The target is an XRE family transcriptional regulator from Massilia, and the binder is an antibody Fv. The site is a mostly helical surface with adjoining loops, where nonpolar side chains lie among charged ones.

Target sequence: MSTTTTDRKFVTIDVNNPAYNVGELLDTVMAKLAVKNDAALSRELGVSPTIVSNIRNVKVALSAAMMIRIHDVADMSITTIRSFLIAPPK

Starting Fv: VH: EVQLVQSGAEVKKPGESLKISCKGSGYNFQRYMIGWVRQMPGKGLEWMGIIRVFDSEIRYSPSFQGQVTISADKSITTAYLQWSSLKASDTAMYYCARIRYRNGIWYFDLWGQGTLVTVSS VL: DIVMTQTPLSSPVTLGQPASISCRSSQSITDDDGDSYLSWLQQRPGQPPRLLIYEGSKRLSGVPDRFSGSGAGTDFTLKISRVEAEDVGVYYCMQTRQSPWTFGGGTKVEIK

Predicted structure:
């Protein structure tokens, strides 16, 4: 092994960036899971409705742990999830 | 500006293949579904099917299952509708539309300009 | 399949007067929360369809307030309070309650 993978460059999620569109992400996840609202989404994700509401209203940033939950529950790649939250590459 | 731009009009003969395109610009293309709608001359609108762009999941109307192929290439922000063997009854205007999801409800909020396909011997 | 029936087929209207378009579905397209899976589209002559109303009654941004949608269950109405020349065209209702998604047959609005 000539290199390790632990030193990868990380793109920081900025909730104030115009590309941060967590509402569209949550709506996409709801569509894929065939659930109608944030309460039903919270049950599918195994979190309280308050957590989903706070994420949607940008009271808290979408955490890495929540991205992993969405990945596992909705069968969405991390790359796709992040595409709702960061500017597209040049 | 946010738009869907479709490929130009086609004049074809029965039995020929055809692939028409719908290019999205000004928005994150893979966040939405793309639907196709047929309008035969002088007739109303018919839903043909949809594709979820980010994972290429497709759902056809039963009337169009096996009759057309819907696909997308998210790297060039383009959706496609194609026929392996055209029939004269395929003569119609074909629209693509972006499908938005809100409050558990799907609706077609952005439409392409249409592609006229004429199939005649 | 959910059949969407529009009446009238043609609605000639005097400029500045109201128009009313009916759409009926063969089964309810309103869910238990009261949300309606009904859109209204406008197709001006030679143009693609354009969304006017979604969720039965919600006006898309940029659509003039003379357009209003109402109804629930199986019966829906699009009203134009004062018809203008630019409102000439064919109006379609569309349901997305269940697959296949279906359109009404259209109602032609024209100036008499």

Heavy- and light-chain residues carry the prefixes H: and L:, while target residues have none. Numbering is sequential along each chain and follows no antibody scheme. All structures and binding outcomes are computational predictions, not measurements. Each mutant is made from, and compared with, the best design so far, called the reference.

## H:Q30Y, H:G104E and L:D33E

In the starting design, H:Q30 hydrogen-bonds to S83, H:G104 grazes K36, and L:D33 lies against K36 in a salt bridge. With all three mutated, predicted affinity is lower. The mutant has no reliable pose, and the loss cannot be assigned to any one mutation.

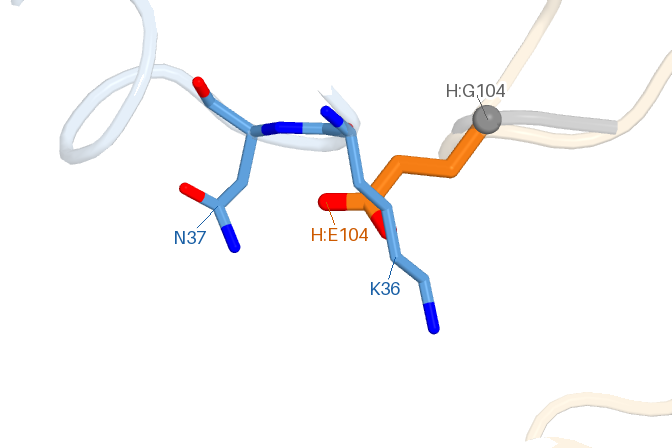
H:G104E overlaid on the reference pose near K36 and N37, with the old residue gray, the new one orange and target residues blue. In every panel, a dashed line is a polar contact in that particular model; the text goes by what most predictions agree on, which may be fewer bonds.

## H:D55S

H:D55, in CDR-H2, forms a salt bridge with K32. Serine here is predicted to weaken binding. Its contacts are uncertain, but removing the charge plausibly leaves K32 less well compensated beside the similarly positive H:R52.

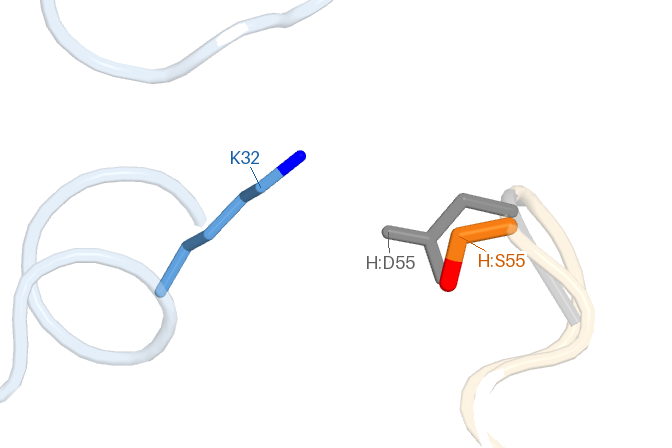
H:D55S overlaid on the reference pose, with K32.

## H:N28D

This CDR-H1 mutation replaces an asparagine that hydrogen-bonds to the backbone of S83. The mutant is expected to be a weaker binder. No dependable structure emerges, although the chemistry suggests a cause: aspartate, unlike asparagine, cannot donate a hydrogen bond to a backbone carbonyl.

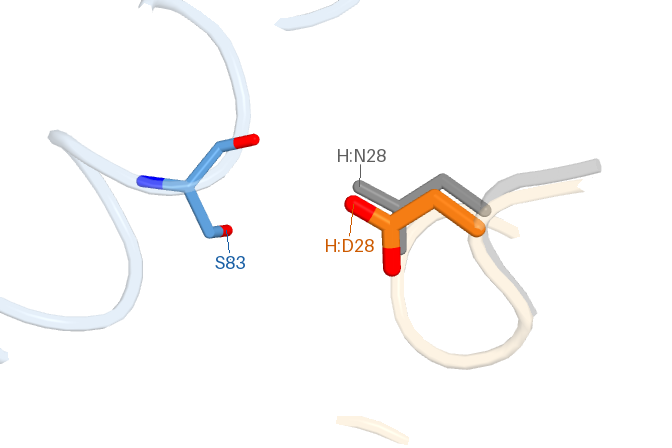
H:N28D beside S83.

## L:Y37E

L:Y37, in CDR-L1, makes only glancing contact with K36. Glutamate lowers predicted affinity and leaves the pose uncertain. Since L:D31, L:D33 and L:D35 already pair with K36, another acid may mainly add repulsion, or the ring may be needed to support the neighboring loops.

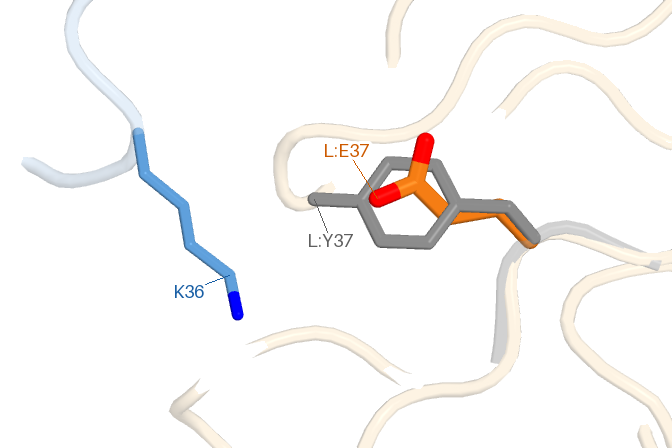
L:Y37E superimposed on the reference pose, with K36.

## H:R52K

H:R52 of CDR-H2 rests against K32 despite their like charges. Exchanging it for lysine is predicted to weaken binding. The new side chain cannot be placed with confidence, but it presumably keeps the repulsion while giving up the packing of arginine's flat guanidinium group.

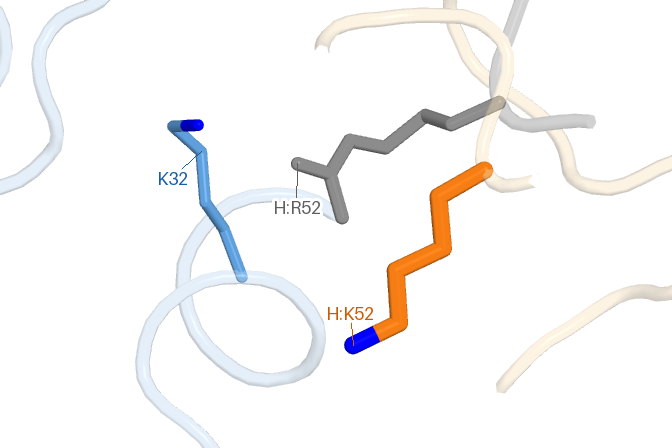
H:R52K next to K32.

## H:F54N

The ring of H:F54, also in CDR-H2, sits among T28, K32, M76 and T80. Predicted affinity is lower with asparagine. Its contacts are unresolved, though a small polar amide is probably a poor cover for the methyl groups and methionine side chain of this patch.

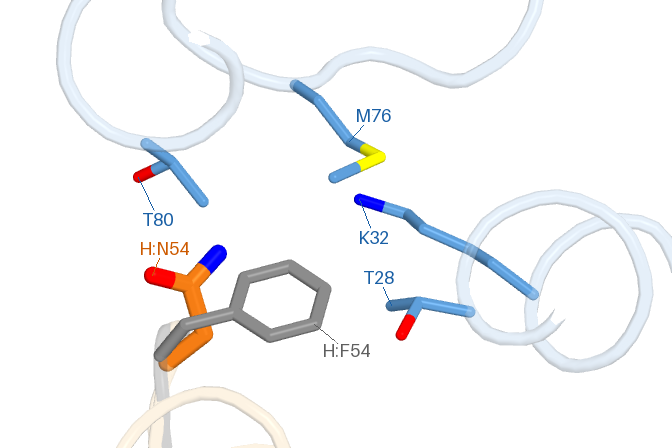
H:F54N overlaid on the reference pose among T28, K32, M76 and T80.

## H:M33Y

H:M33, in CDR-H1, has no consistent contact with the target. The tyrosine mutant is expected to be a stronger binder and becomes the reference. H:Y33 packs against A31, and its neighbor H:Y32 gains a hydrogen bond to E24, while the salt bridge from H:D55 to K32 disappears. Alanine leaves room on a helix surface for a broad ring, and filling that room may, together with the new hydrogen bond, outweigh the lost ion pair.

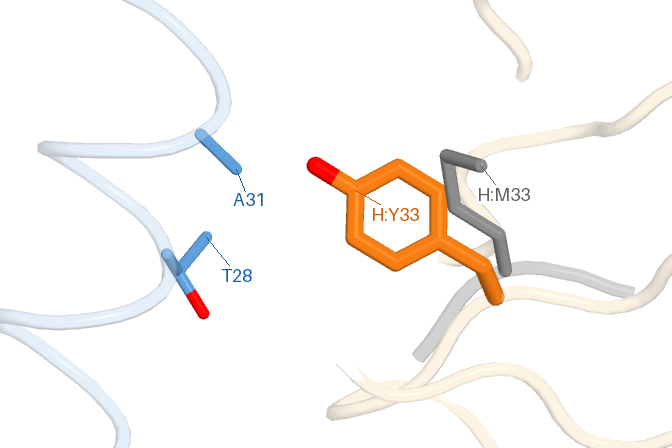
H:M33Y with T28 and A31.

## H:I99T

H:I99 belongs to CDR-H3 but does not steadily touch the target. Threonine leaves predicted affinity about the same and is not retained. It too stays clear of the target, which probably explains the tolerance. Elsewhere, L:D33 loses its packing against K36 at no evident cost.

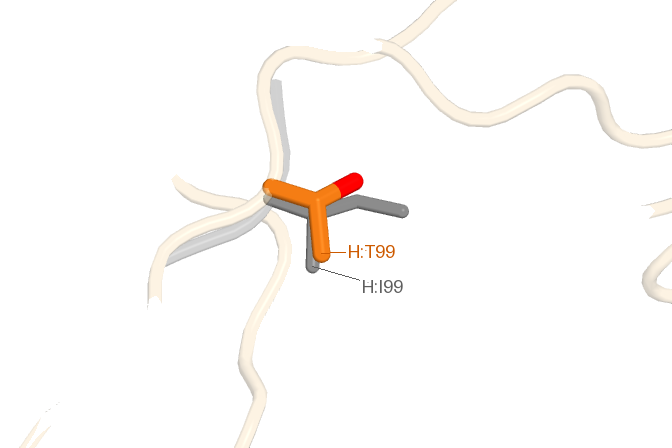
H:I99T, with no target residue close enough to draw.

## H:F54I

In the current reference, H:F54 contacts T28, M76 and T80. Isoleucine is predicted to weaken binding greatly, and no trustworthy pose results. Hydrophobicity alone appears insufficient, perhaps because a β-branched side chain lacks the reach and flat face of the ring.

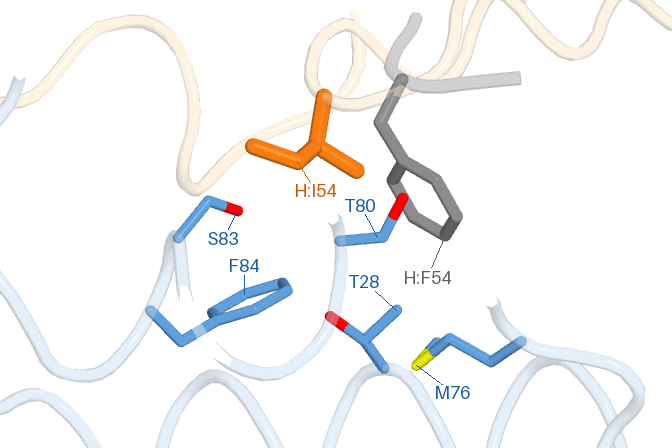
H:F54I among T28, M76, T80, S83 and F84.

## H:Y101N

H:Y101, in CDR-H3, lies across M30 and A31 and hydrogen-bonds to the backbone of V35. With asparagine, predicted affinity is far lower. The mutant's geometry is uncertain, but asparagine is probably too short to cover the helix and reach that backbone.

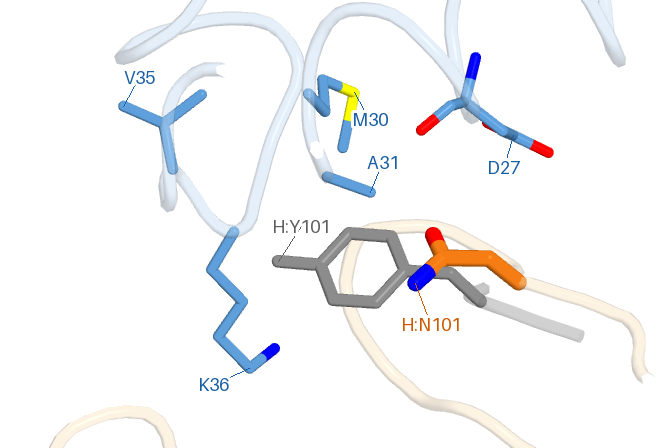
H:Y101N with D27, M30, A31, V35 and K36.

## H:Y101G

Glycine removes the same tyrosine side chain altogether from its place against M30, A31 and V35. This mutant is expected to be a much weaker binder and cannot be reliably positioned. Added loop flexibility may contribute, but loss of the ring and its hydroxyl would account for both the glycine and asparagine results.

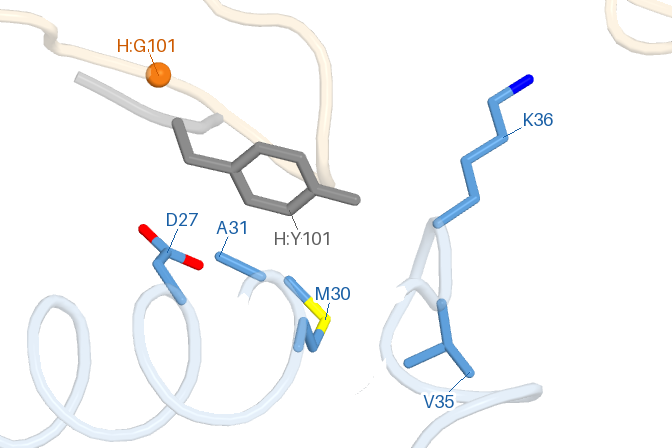
H:Y101G overlaid on the reference pose, with D27, M30, A31, V35 and K36.

## H:G104D

In the reference, H:G104 of CDR-H3 makes a main-chain hydrogen bond with the backbone of K36. Predicted affinity falls sharply with aspartate, whose contacts remain undetermined. So close an approach may leave no room for a side chain, even one that complements lysine's charge. The earlier mutant containing H:G104E fits this reading, although it does not isolate the position.

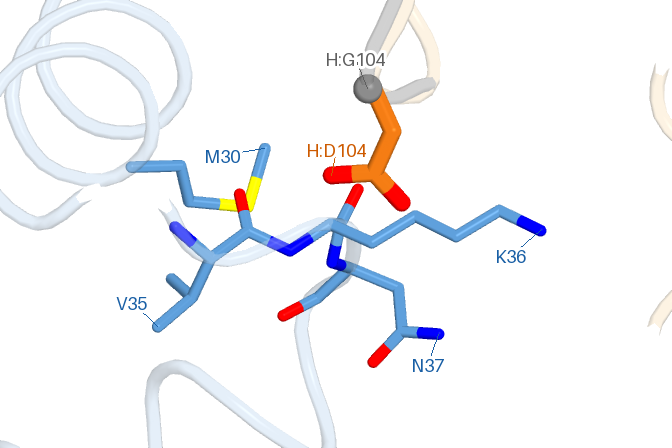
H:G104D superimposed on the reference pose near M30, V35, K36 and N37.

## H:Y32G

H:Y32, in CDR-H1, leans on E24 and hydrogen-bonds to it. Predicted binding is essentially unchanged with glycine, so the reference stands. H:G32 makes no stable contact, H:R100 loses its salt bridge to E24, and L:D33 no longer packs against K36. However, H:R31 now packs against E24, which may partly compensate.

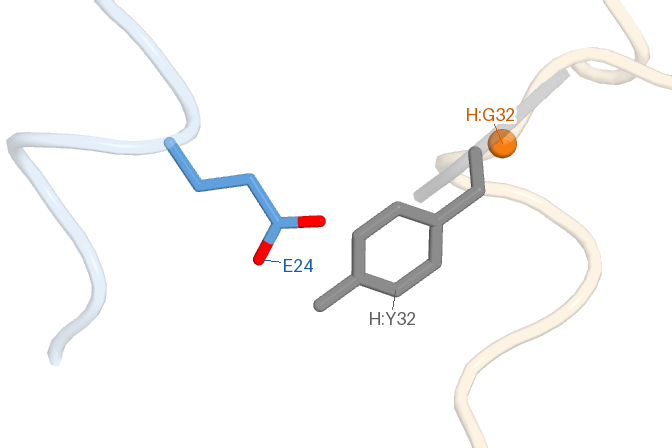
H:Y32G beside E24.

## H:F54L

Here leucine replaces the phenylalanine that covers T28, M76 and T80. The mutant is expected to be a weaker binder, though the loss is smaller than with isoleucine. Without a reliable pose the reason is tentative: leucine may follow the shape of phenylalanine more closely, yet still lack its broad aromatic surface.

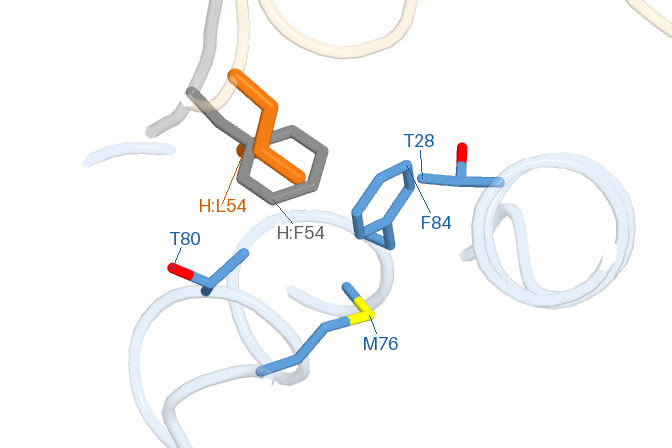
H:F54L among T28, M76, T80 and F84.

## H:Y32N, H:Y101V and H:R102N

These mutations affect H:Y32, which engages E24, H:Y101, which contacts M30, A31 and V35, and H:R102, which brushes D27. Together they are predicted to weaken binding severely, and the complex is not confidently modelled. The single mutants make the loss of H:Y101 a likely contributor, but the separate effects are unknown.

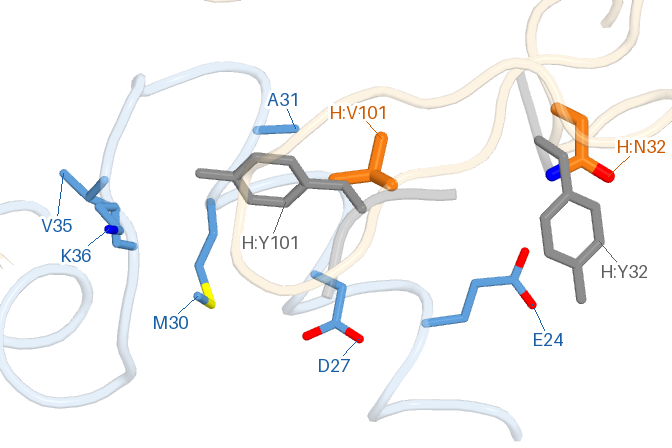
H:Y101V and H:Y32N with E24, D27, M30, A31, V35 and K36.

## H:R31I, L:L60F and L:Q98T

H:R31, in CDR-H1, hydrogen-bonds to the backbone of A19, forms a salt bridge with E24 and rests on F84. Neither L:L60 in CDR-L2 nor L:Q98 in CDR-L3 has a persistent target contact. Predicted affinity is much higher for the triple mutant, which becomes the reference.

H:I31 packs against N21, E24 and F84, while both new light-chain residues remain without steady contacts. H:N28 gains packing against P88, as does H:F54 against F84. The hydrogen bond from H:Y32 to E24 and the packing of L:D33 against K36 are lost. A compact nonpolar side chain may let the heavy chain settle more closely around F84, but no mutant isolates H:R31I, and the light-chain mutations could act indirectly.

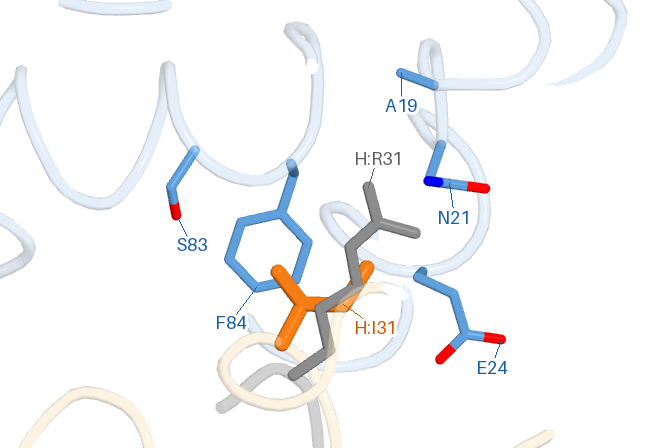
H:R31I with A19, N21, E24, S83 and F84.

## The resulting interface

The best design carries H:M33Y, H:R31I, L:L60F and L:Q98T, and is expected to be a far stronger binder than the starting Fv.

Final Fv: VH: EVQLVQSGAEVKKPGESLKISCKGSGYNFQIYYIGWVRQMPGKGLEWMGIIRVFDSEIRYSPSFQGQVTISADKSITTAYLQWSSLKASDTAMYYCARIRYRNGIWYFDLWGQGTLVTVSS VL: DIVMTQTPLSSPVTLGQPASISCRSSQSITDDDGDSYLSWLQQRPGQPPRLLIYEGSKRFSGVPDRFSGSGAGTDFTLKISRVEAEDVGVYYCMQTRTSPWTFGGGTKVEIK

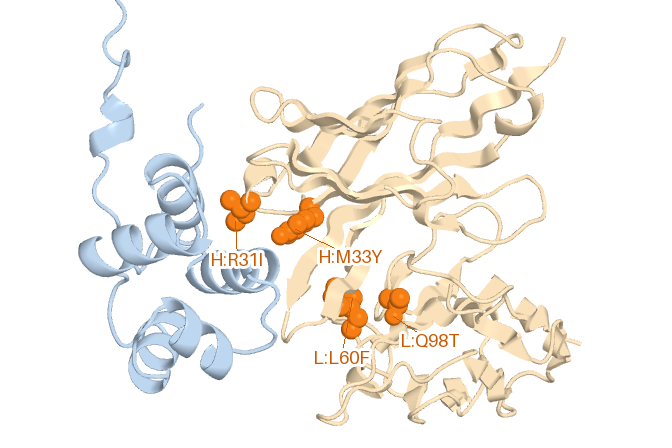
The final complex, with the target pale blue, the binder pale orange and side chains that differ from the start as orange spheres.

The predictions favor aromatic coverage of the target's helices. H:F54 suits the patch formed by T28, M76, T80 and F84, while H:Y101 spans M30 and A31 and reaches the backbone of V35. Every replacement tried at these positions lowers predicted affinity. Tyrosine is also preferred to methionine at H:33, where it joins H:Y101 and H:W106 around A31. Isoleucine at H:31 extends the packing around F84, although its support comes only from a combined mutant.

Around this core, the predictions favor an amide at H:28 for the backbone of S83, arginine over lysine at H:52, and glycine at H:104 against the backbone of K36. The aspartates L:D31, L:D33 and L:D35 pair with K36, and H:R100 pairs with E24. H:D55 and L:Y37 are best kept on the evidence of the starting design, whereas H:32 tolerates glycine and H:99 threonine. The changes to avoid are shrinking the central aromatic side chains and adding acids near K36 on the strength of charge alone.